Interviewer: What is the target?

Designer: A Burkholderiaceae protein containing an N-acetyltransferase domain. The binder is an antibody Fv.

Interviewer: The target sequence is: MGVRDIGAFYDVRFSVRENRIHPHQVDLLDRDLVVRQIEQGGGWLCETNGETVGVCLPVFADKPFIAALFVRPAWHARHIGRELLARAVDWLRQQGARSVTLVTDPGSRADGFYQHLGWRRGELDEYGCQIVFTLDLT

The starting design is: VH: EVQLQQSGPELVKPGASVKISCKTSGYTSKNYKMYWVKQSLGKSLEWIGGNDVGTGKITYKQFFKGKATLTVDKSSSTAYMELRSLTSEDSAVYYCARSRSIYYSAMEFWGQGTSVTVSS VL: DIVMTQSQKFMSTSVGDRVSVTCKSSQNVAYQLAWYQQKPGQSPKALIYSGKFRASGVPDHFTGSGSGTDFTLTISNVQSADLAEYFCQQHESTPHTFGGGTKLEIK

Predicted complex (target, then binder):
């Protein structure tokens, strides 16, 4: 994924209604911040017939995290999300991350998805909005 | 573009207090980390403390506990540092600096600096 | 407190050269290291965060490397505008201590 793909990133992100951006997460929509995150070089997209159908954006920060994992609804249940996530996590491991976190709405489809993939389901975040998942990389 | 504008130079007598302001413009994120840094003439940068504006957590370097007080007025996007009981050792340029977001502690944006001169 | 050591206080170089500014921490700080540039009479400017990622608008002739305790800022193809003092900072634990600085002179 490169900065030239940012339009496709947003198109996929807004095609999915789950895991809406909460008020404390508005930075995840800020174009300049997303450009910086993409420029780290860890992002992945999935294309089919020239159409972007899935995206995953890892962020190497103080606490490394997955900022976005979205697959167009018509393309669900084809393991695209699992593959994108695995590649993003591998990139974070290569950068030196010792653990990876992400957040998702409680009871959402993603809540079960991450548990199935062996991520540790924690408590609600400090804002009381989303469940924190952790994957230990060491 | 995010800009930090600090209040102007201060010339004060020993024992006085000053309150330095640091106003953010151009960026509206409500959750970030604001830091304060001291630089004495010809010396390195010294971390004073930080205010995590999202959680309200404030941390000070031990030496500055009791010397500095960090506050934020979210409605005006203005951070403050008050320095009390000033001595000549407090004469320095003081910077505010902030992270891009709560996900980083690196000081991406810096104010222009506020010179504080303490003289008898 | 974690001590950050920049062993070279002064460095002199010429336009077009490659120079390396080093920084060593007294404890493992993993990747939690930033580099700042301070030109004469100016406030510091962020160059590198998380050990190796360039801040917004920073030219690609600045490169950060290292992890753990040993870090390097490399300036390739040095330009006259790179005349500055360079500081490392760890942010693994509070207080987020700075190195003593390295002044780069261009001849």
């Amino acid at each position: 994924m490169g900065v030239r793909d940012i339009g496709a990133f947003y198109d996929v992100r807004f095609s999915v209604r789950e895991n809406r951006i909460h008020p404390h997460q508005v930075d995840l929509l800020d174009r300049d911040l997303v450009v910086r995150q993409i420029e780290q070089g860890g992002g992945w997209l999935c294309e089919t017939n020239g159409e972007t159908v899935g995206v995953c954006l890892p962020v190497f920060a103080d606490k490394p995290f997955i900022a976005a994992l979205f697959v167009r609804p018509a393309w669900h249940a084809r393991h695209i999300g699992r593959e994108l996530l695995a590649r993003a996590v591998d990139w974070l491991r290569q950068q030196g991350a010792r653990s990876v976190t992400l957040v998702t709405d409680p009871g959402s489809r993603a809540d079960g998805f991450y548990q199935h993939l062996g991520w540790r389901r924690g408590e609600l975040d400090e804002y009381g909005c989303q469940i924190v998942f952790t994957l230990d990389l060491t | 573009e995010v800009q930090l504008q600090q209040s102007g130079p201060e010339l004060v007598k020993p024992g006085a207090s000053v309150k330095i302001s640091c106003k953010t413009s151009g960026y509206t994120s409500k959750n970030y980390k604001m830091y304060w840094v001291k630089q004495s003439l010809g010396k390195s940068l010294e971390w004073i403390g930080g205010n995590d504006v999202g959680t309200g957590k404030i941390t000070y370097k031990q030496f500055f506990k009791g010397k500095a007080t960090l506050t934020v007025d979210k409605s005006s996007s203005t951070a403050y540092m008050e320095l009390r009981s000033l001595t000549s050792e407090d004469s320095a340029v003081y910077y505010c600096a902030r992270s891009r977001s709560i996900y980083y502690s690196a000081m991406e944006f810096w104010g222009q600096g506020t010179s504080v001169t303490v003289s008898s | 407190d974690i001590v950050m050591t920049q062993s070279q206080k002064f460095m002199s170089t010429s336009v077009g050269d490659r120079v390396s500014v080093t920084c060593k921490s007294s404890q493992n700080v993993a990747y939690q290291l930033a580099w700042y540039q301070q030109k004469p009479g100016q406030s510091p400017k962020a160059l590198i965060y998380s050990g190796k990622f360039r801040a917004s608008g920073v030219p690609d002739h600045f490169t950060g490397s290292g992890s753990g305790t040993d870090f390097t800022l490399t300036i390739s193809n040095v330009q006259s505008a790179d005349l500055a003092e360079y500081f490392c900072q760890q942010h693994e634990s509070t207080p987020h201590t700075f190195g003593g600085g390295t002044k780069l002179e261009i001849k």

Where is the site?

Designer: It spans the target's helical residues from Asp27 to Gln40, the stretch from Val59 to Phe65, and the region around Gln95. Numbering is sequential along each chain, and residues without a VH or VL label are the target's. All structures and binding outcomes here are computed, not measured.

Interviewer: VH Ser105 in CDR-H3 hydrogen-bonds to Asp62 through backbone and side chain. How does VH S105T change binding?

Designer: It erodes predicted binding. Threonine keeps both bonds, so the contacts don't explain the drop.

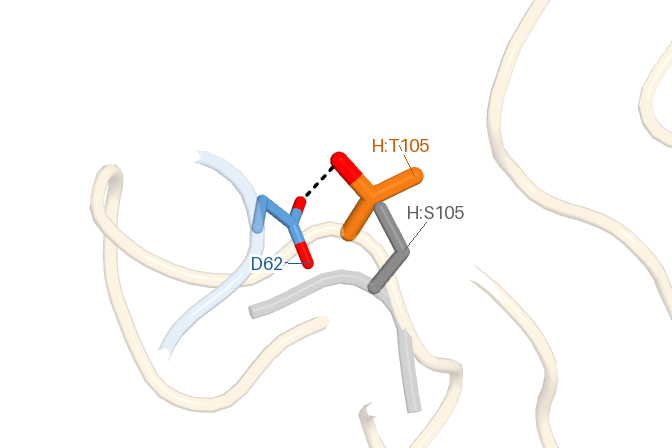
VH S105T beside target Asp62, with the old side chain gray, the new one orange and the target blue. In every panel, a dashed line is a polar contact in that particular model; the description keeps to bonds found in a majority of the models.

Interviewer: VH Arg100 lies against Leu33 and Arg36, and VH Tyr104 against Ala61. VL Tyr31 contacts Phe60, Pro64 and Gly96 and bonds to the Asp62 backbone. Is the binder improved by VH R100W/Y104K with VL Y31I?

Designer: It appears not; predicted binding worsens greatly, and no reliable pose emerges. Losing two contacting tyrosines may matter, but the swaps can't be separated.

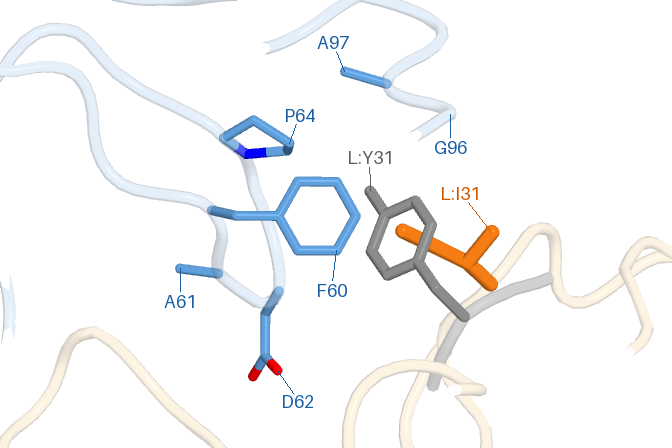
VL Y31I near target Phe60, Asp62, Pro64 and Gly96.

Interviewer: Framework residue VL Tyr49 hydrogen-bonds to Arg36 and Gln40. Should VL Y49R go into affinity maturation?

Designer: Optional; predicted binding seems unaffected. Arginine bonds to the Phe60 backbone instead, perhaps offsetting the lost bonds. The working design keeps tyrosine.

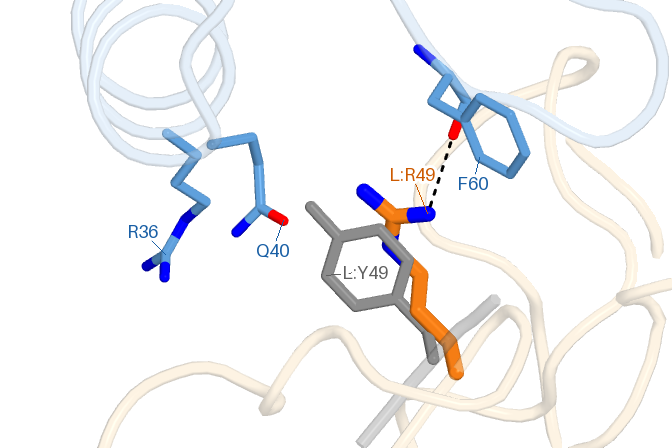
VL Y49R with target Arg36, Gln40 and Phe60.

Interviewer: VH Tyr27 grazes Asp30, VH Thr55 grazes Glu126, and VL Phe53 rests against Gln40, Phe60 and Trp91. Does VH Y27M/T55N with VL F53H leave binding intact?

Designer: No, it impairs predicted binding. VH Met27 makes no lasting contact, VH Asn55 bonds to Glu126, and VL His53 keeps only Phe60. The salt bridge from VH Lys33 to Asp62 and the bond from VL Lys52 to Gln95 disappear. These losses probably outweigh the new bond.

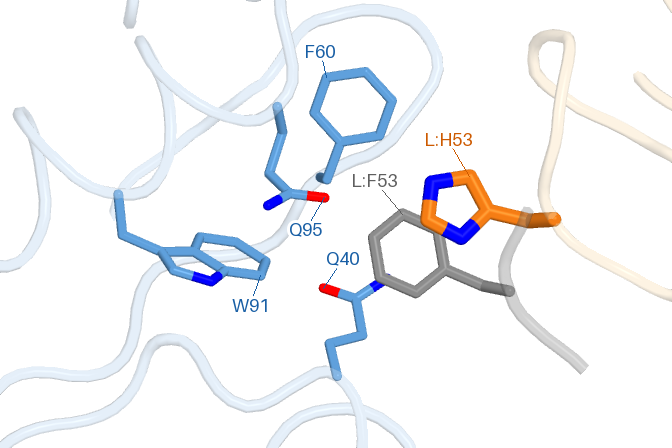
VL F53H with target Gln40, Phe60, Trp91 and Gln95.

Interviewer: VH Asn31 brushes His24 and Asp27, while VL Ala30 has no regular partner. What does VH N31S with VL A30G/F53K do?

Designer: Predicted binding falls sharply, with no dependable pose. Lysine may be a poor substitute for a ring beside Phe60 and Trp91, though the other swaps could contribute.

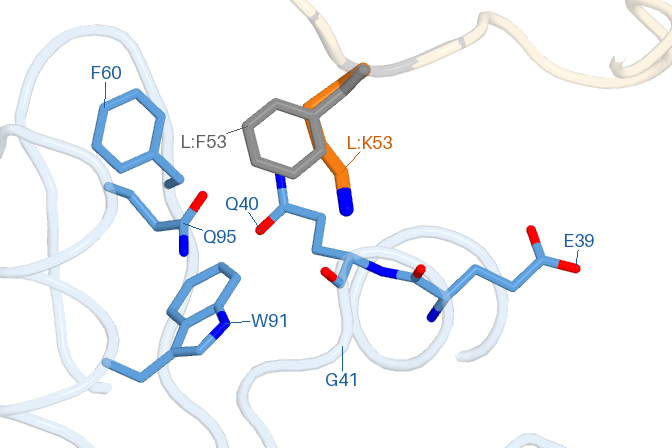
VL F53K laid onto the earlier design's pose, near target Gln40, Phe60 and Trp91.

Interviewer: VH Tyr103 touches Phe65 and makes a backbone-to-backbone hydrogen bond with Asp62. Is VH Y103A an improvement?

Designer: It appears not; the prediction hardly changes, so tyrosine stays. Alanine loses Phe65 but keeps the backbone bond, and VL Phe53 gains contact with Gln95. In this design, the main chain seems to matter more than the ring.

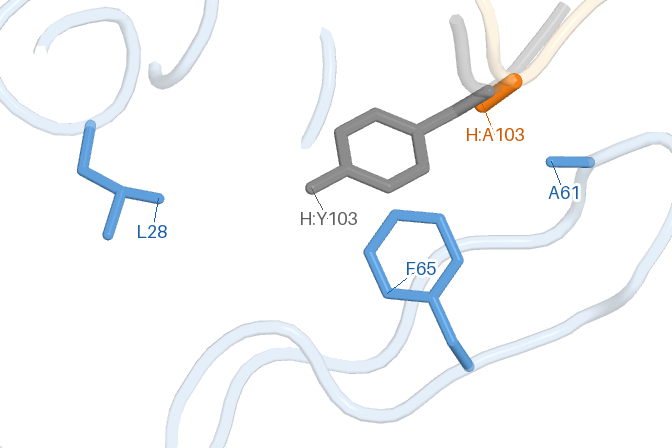
VH Y103A with target Leu28, Ala61 and Phe65.

Interviewer: VH Tyr104 meets Ala61, VH Ser105 bonds to Asp62, and VL Ser50 touches Phe60. Should VH Y104K/S105R with VL S50D go forward?

Designer: No; it seems to undermine predicted binding severely, leaving no trustworthy pose. Three new charges around the nonpolar Phe60 and Ala61 may be costly, since burying a charge strips away its water.

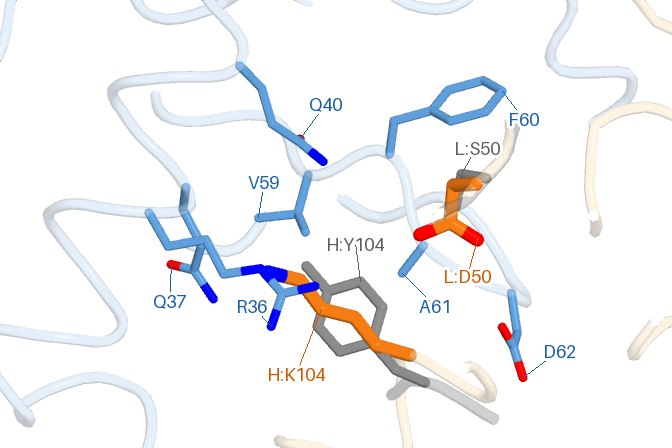
VH Y104K and VL S50D laid onto the earlier design's pose, near target Arg36, Phe60, Ala61 and Asp62.

Interviewer: VH Arg100 sits against Leu33 and the like-charged Arg36, with which VH Glu108 forms a salt bridge. VL Ser50 touches Phe60. Does binding survive VH R100A/E108L with VL S50I?

Designer: It is predicted to weaken. VL Ile50 reaches Phe60 and Ala61, but VH Ala100 only skims Arg36 and VH Leu108 loses the bridge. Relieving the repulsion apparently doesn't repay the lost packing and charge pairing.

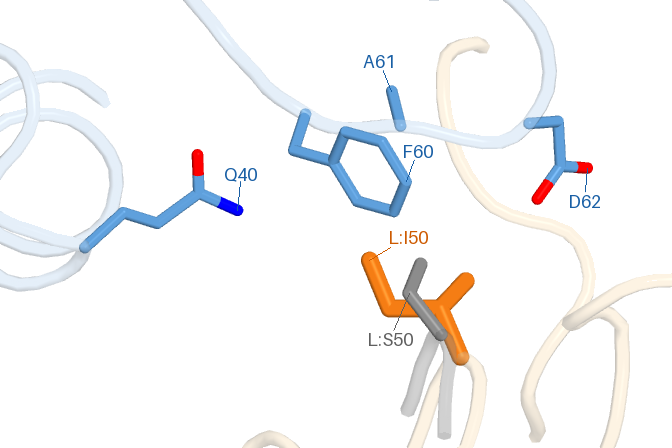
VL S50I with target Gln40, Phe60, Ala61 and Asp62.

Interviewer: VL Lys52 in CDR-L2 lies against Gln95 and hydrogen-bonds to it. What is the effect of VL K52L?

Designer: It erodes predicted binding badly, and no convincing pose remains. Leucine's side chain cannot hydrogen-bond, so this single swap suggests that the polar link to Gln95 is important.

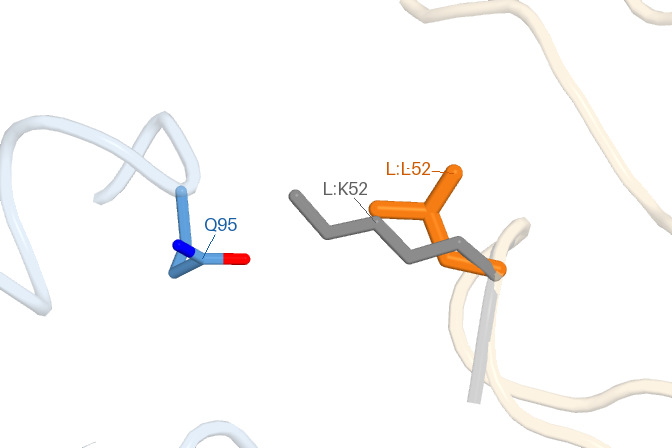
VL K52L beside target Gln95.

Interviewer: VH Asn31 in CDR-H1 lightly touches His24 and Asp27. Is the binder improved by VH N31K?

Designer: It appears so; predicted binding improves, and this becomes the working design. Lysine only grazes Asp27, so the contacts explain little. A positive charge near that acid may help.

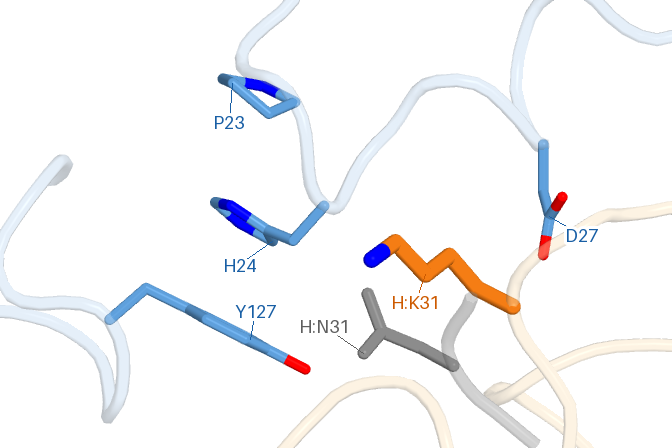
VH N31K with target Pro23, His24, Asp27 and Tyr127.

Interviewer: VH Val53 has no consistent contact, VH Arg100 still faces Leu33 and Arg36, and VL Gln32 touches Asp62 and bonds to its backbone. Should VH V53T/R100F with VL Q32L go into maturation?

Designer: Yes; it seems to boost predicted binding, and all three swaps join the working design. VH Phe100 covers Asp32, Leu33 and Arg36, VL Leu32 touches Asp62 without the bond, and VH Thr53 stays clear. VH Lys31 settles against Asp27, VH Tyr103 against Leu33 and VH Tyr104 against Arg36. VH Lys33 loses its salt bridge, and VL Ser50 leaves Phe60. Removing repulsion while keeping packing is a plausible reason, but no swap is isolated.

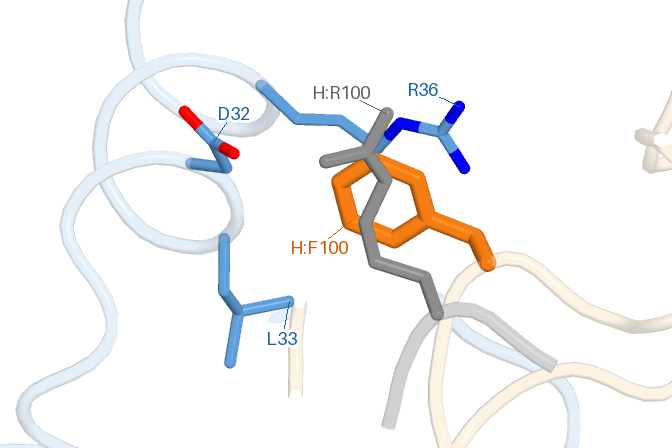
VH R100F with target Asp32, Leu33 and Arg36.

Interviewer: VH Ser29 bonds to Asp27. VH Tyr103 now contacts Leu28, Leu33 and Phe65, and VL Tyr31 meets Phe60 and Gly96 and bonds to the Ala61 and Asp62 backbone. Does VH S29A/Y103N with VL Y31S leave binding intact?

Designer: No, predicted binding suffers. VH Ala29 loses its bond, VH Asn103 keeps Phe65 and its backbone bond but loses both leucines, and VL Ser31 retains only Phe60. Other contacts shift: VH Lys31 bonds to Tyr127 and the VH Lys33 bridge returns, while VH Tyr104 loses a bond to Gln37. The smaller side chains probably give up too much together.

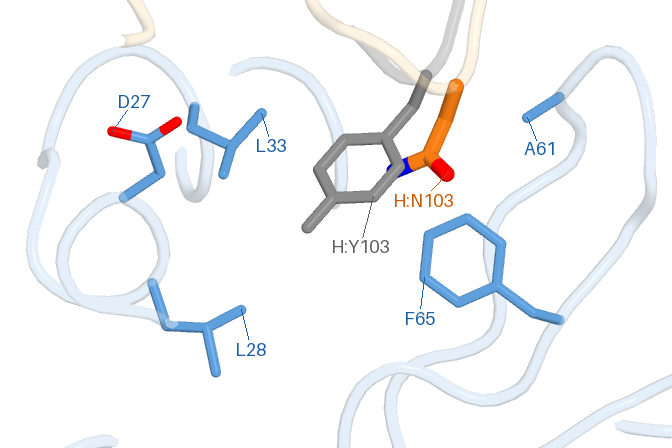
VH Y103N with target Leu28, Leu33, Ala61 and Phe65.

Interviewer: VH Tyr104 now lies against Leu33, Arg36 and Ala61 and bonds to Gln37 and the Phe60 backbone. VL Leu32 touches Asp62, and VL Phe53 touches Gln40 and Phe60. How does VH Y104E with VL L32N/F53W change binding?

Designer: It erodes predicted binding greatly. VL Asn32 bonds to the Asp62 backbone and VL Trp53 adds Trp91 and Gln95. However, VH Glu104 keeps only Ala61, and VH Phe100 loses its helix packing despite a new backbone bond to Arg36. Disrupted CDR-H3 packing likely outweighs the gains.

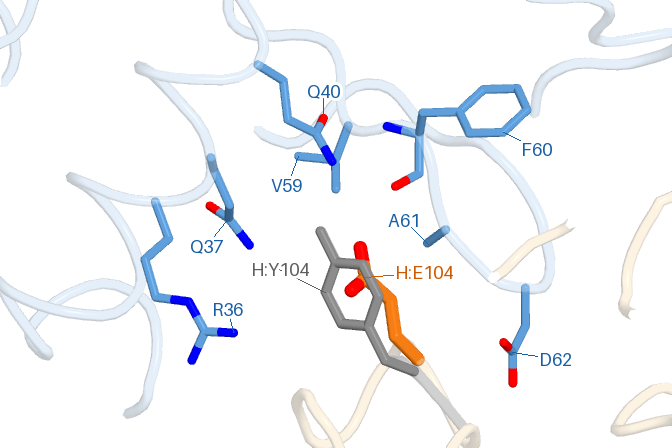
VH Y104E with target Arg36, Gln37, Phe60 and Ala61.

Interviewer: VL Phe53 still spans Gln40 and Phe60. Does VL F53L alone improve the binder?

Designer: It appears not; predicted binding worsens. Leucine keeps Phe60 but loses Gln40, and VH Tyr104 loses its bond to the Phe60 backbone. Phenylalanine's shape seems to matter beyond its hydrophobicity.

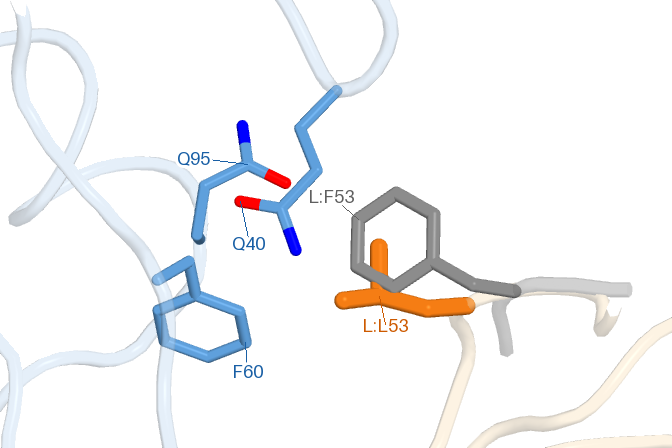
VL F53L with target Gln40, Phe60 and Gln95.

Interviewer: VH Tyr27 now just brushes Asp32. Should VH Y27F go forward?

Designer: Optional; predicted binding seems unaffected, and tyrosine stays. Phenylalanine makes no stable contact, while VH Thr28 gains a bond to Asp30. The hydroxyl probably contributes little at this edge.

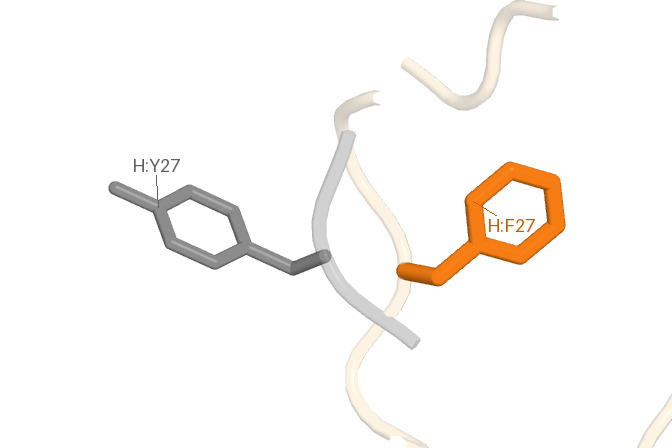
VH Y27F, with no target residue close enough to be drawn.

Interviewer: Which candidate is best overall?

Designer: The one carrying VH N31K/V53T/R100F and VL Q32L. It has a confidently modelled interface and is predicted to bind far better than the start.

Its sequence is: VH: EVQLQQSGPELVKPGASVKISCKTSGYTSKKYKMYWVKQSLGKSLEWIGGNDTGTGKITYKQFFKGKATLTVDKSSSTAYMELRSLTSEDSAVYYCARSFSIYYSAMEFWGQGTSVTVSS VL: DIVMTQSQKFMSTSVGDRVSVTCKSSQNVAYLLAWYQQKPGQSPKALIYSGKFRASGVPDHFTGSGSGTDFTLTISNVQSADLAEYFCQQHESTPHTFGGGTKLEIK

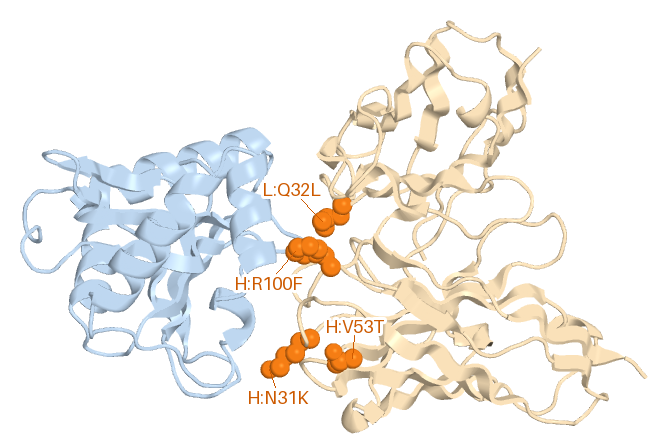
The final complex, with the target pale blue, the binder pale orange and the changed side chains as orange spheres.

Interviewer: What does this target want from a binder?

Designer: The predictions favor aromatic packing on the Leu33 and Arg36 helix, through VH Phe100 and Tyr104, with VH Glu108 pairing with Arg36. Around Phe60 and Asp62, they favor VL Tyr31 and Phe53, serine at VH 105 and the backbone bond from VH 103. At the edges, they favor lysine at VL 52 for Gln95 and at VH 31 near Asp27.

They argue against leucine at VL 52 or 53 and threonine at VH 105, each tested alone. Charges at VH 104 and replacements for VL Tyr31 also look unfavorable, though they appear only in combinations.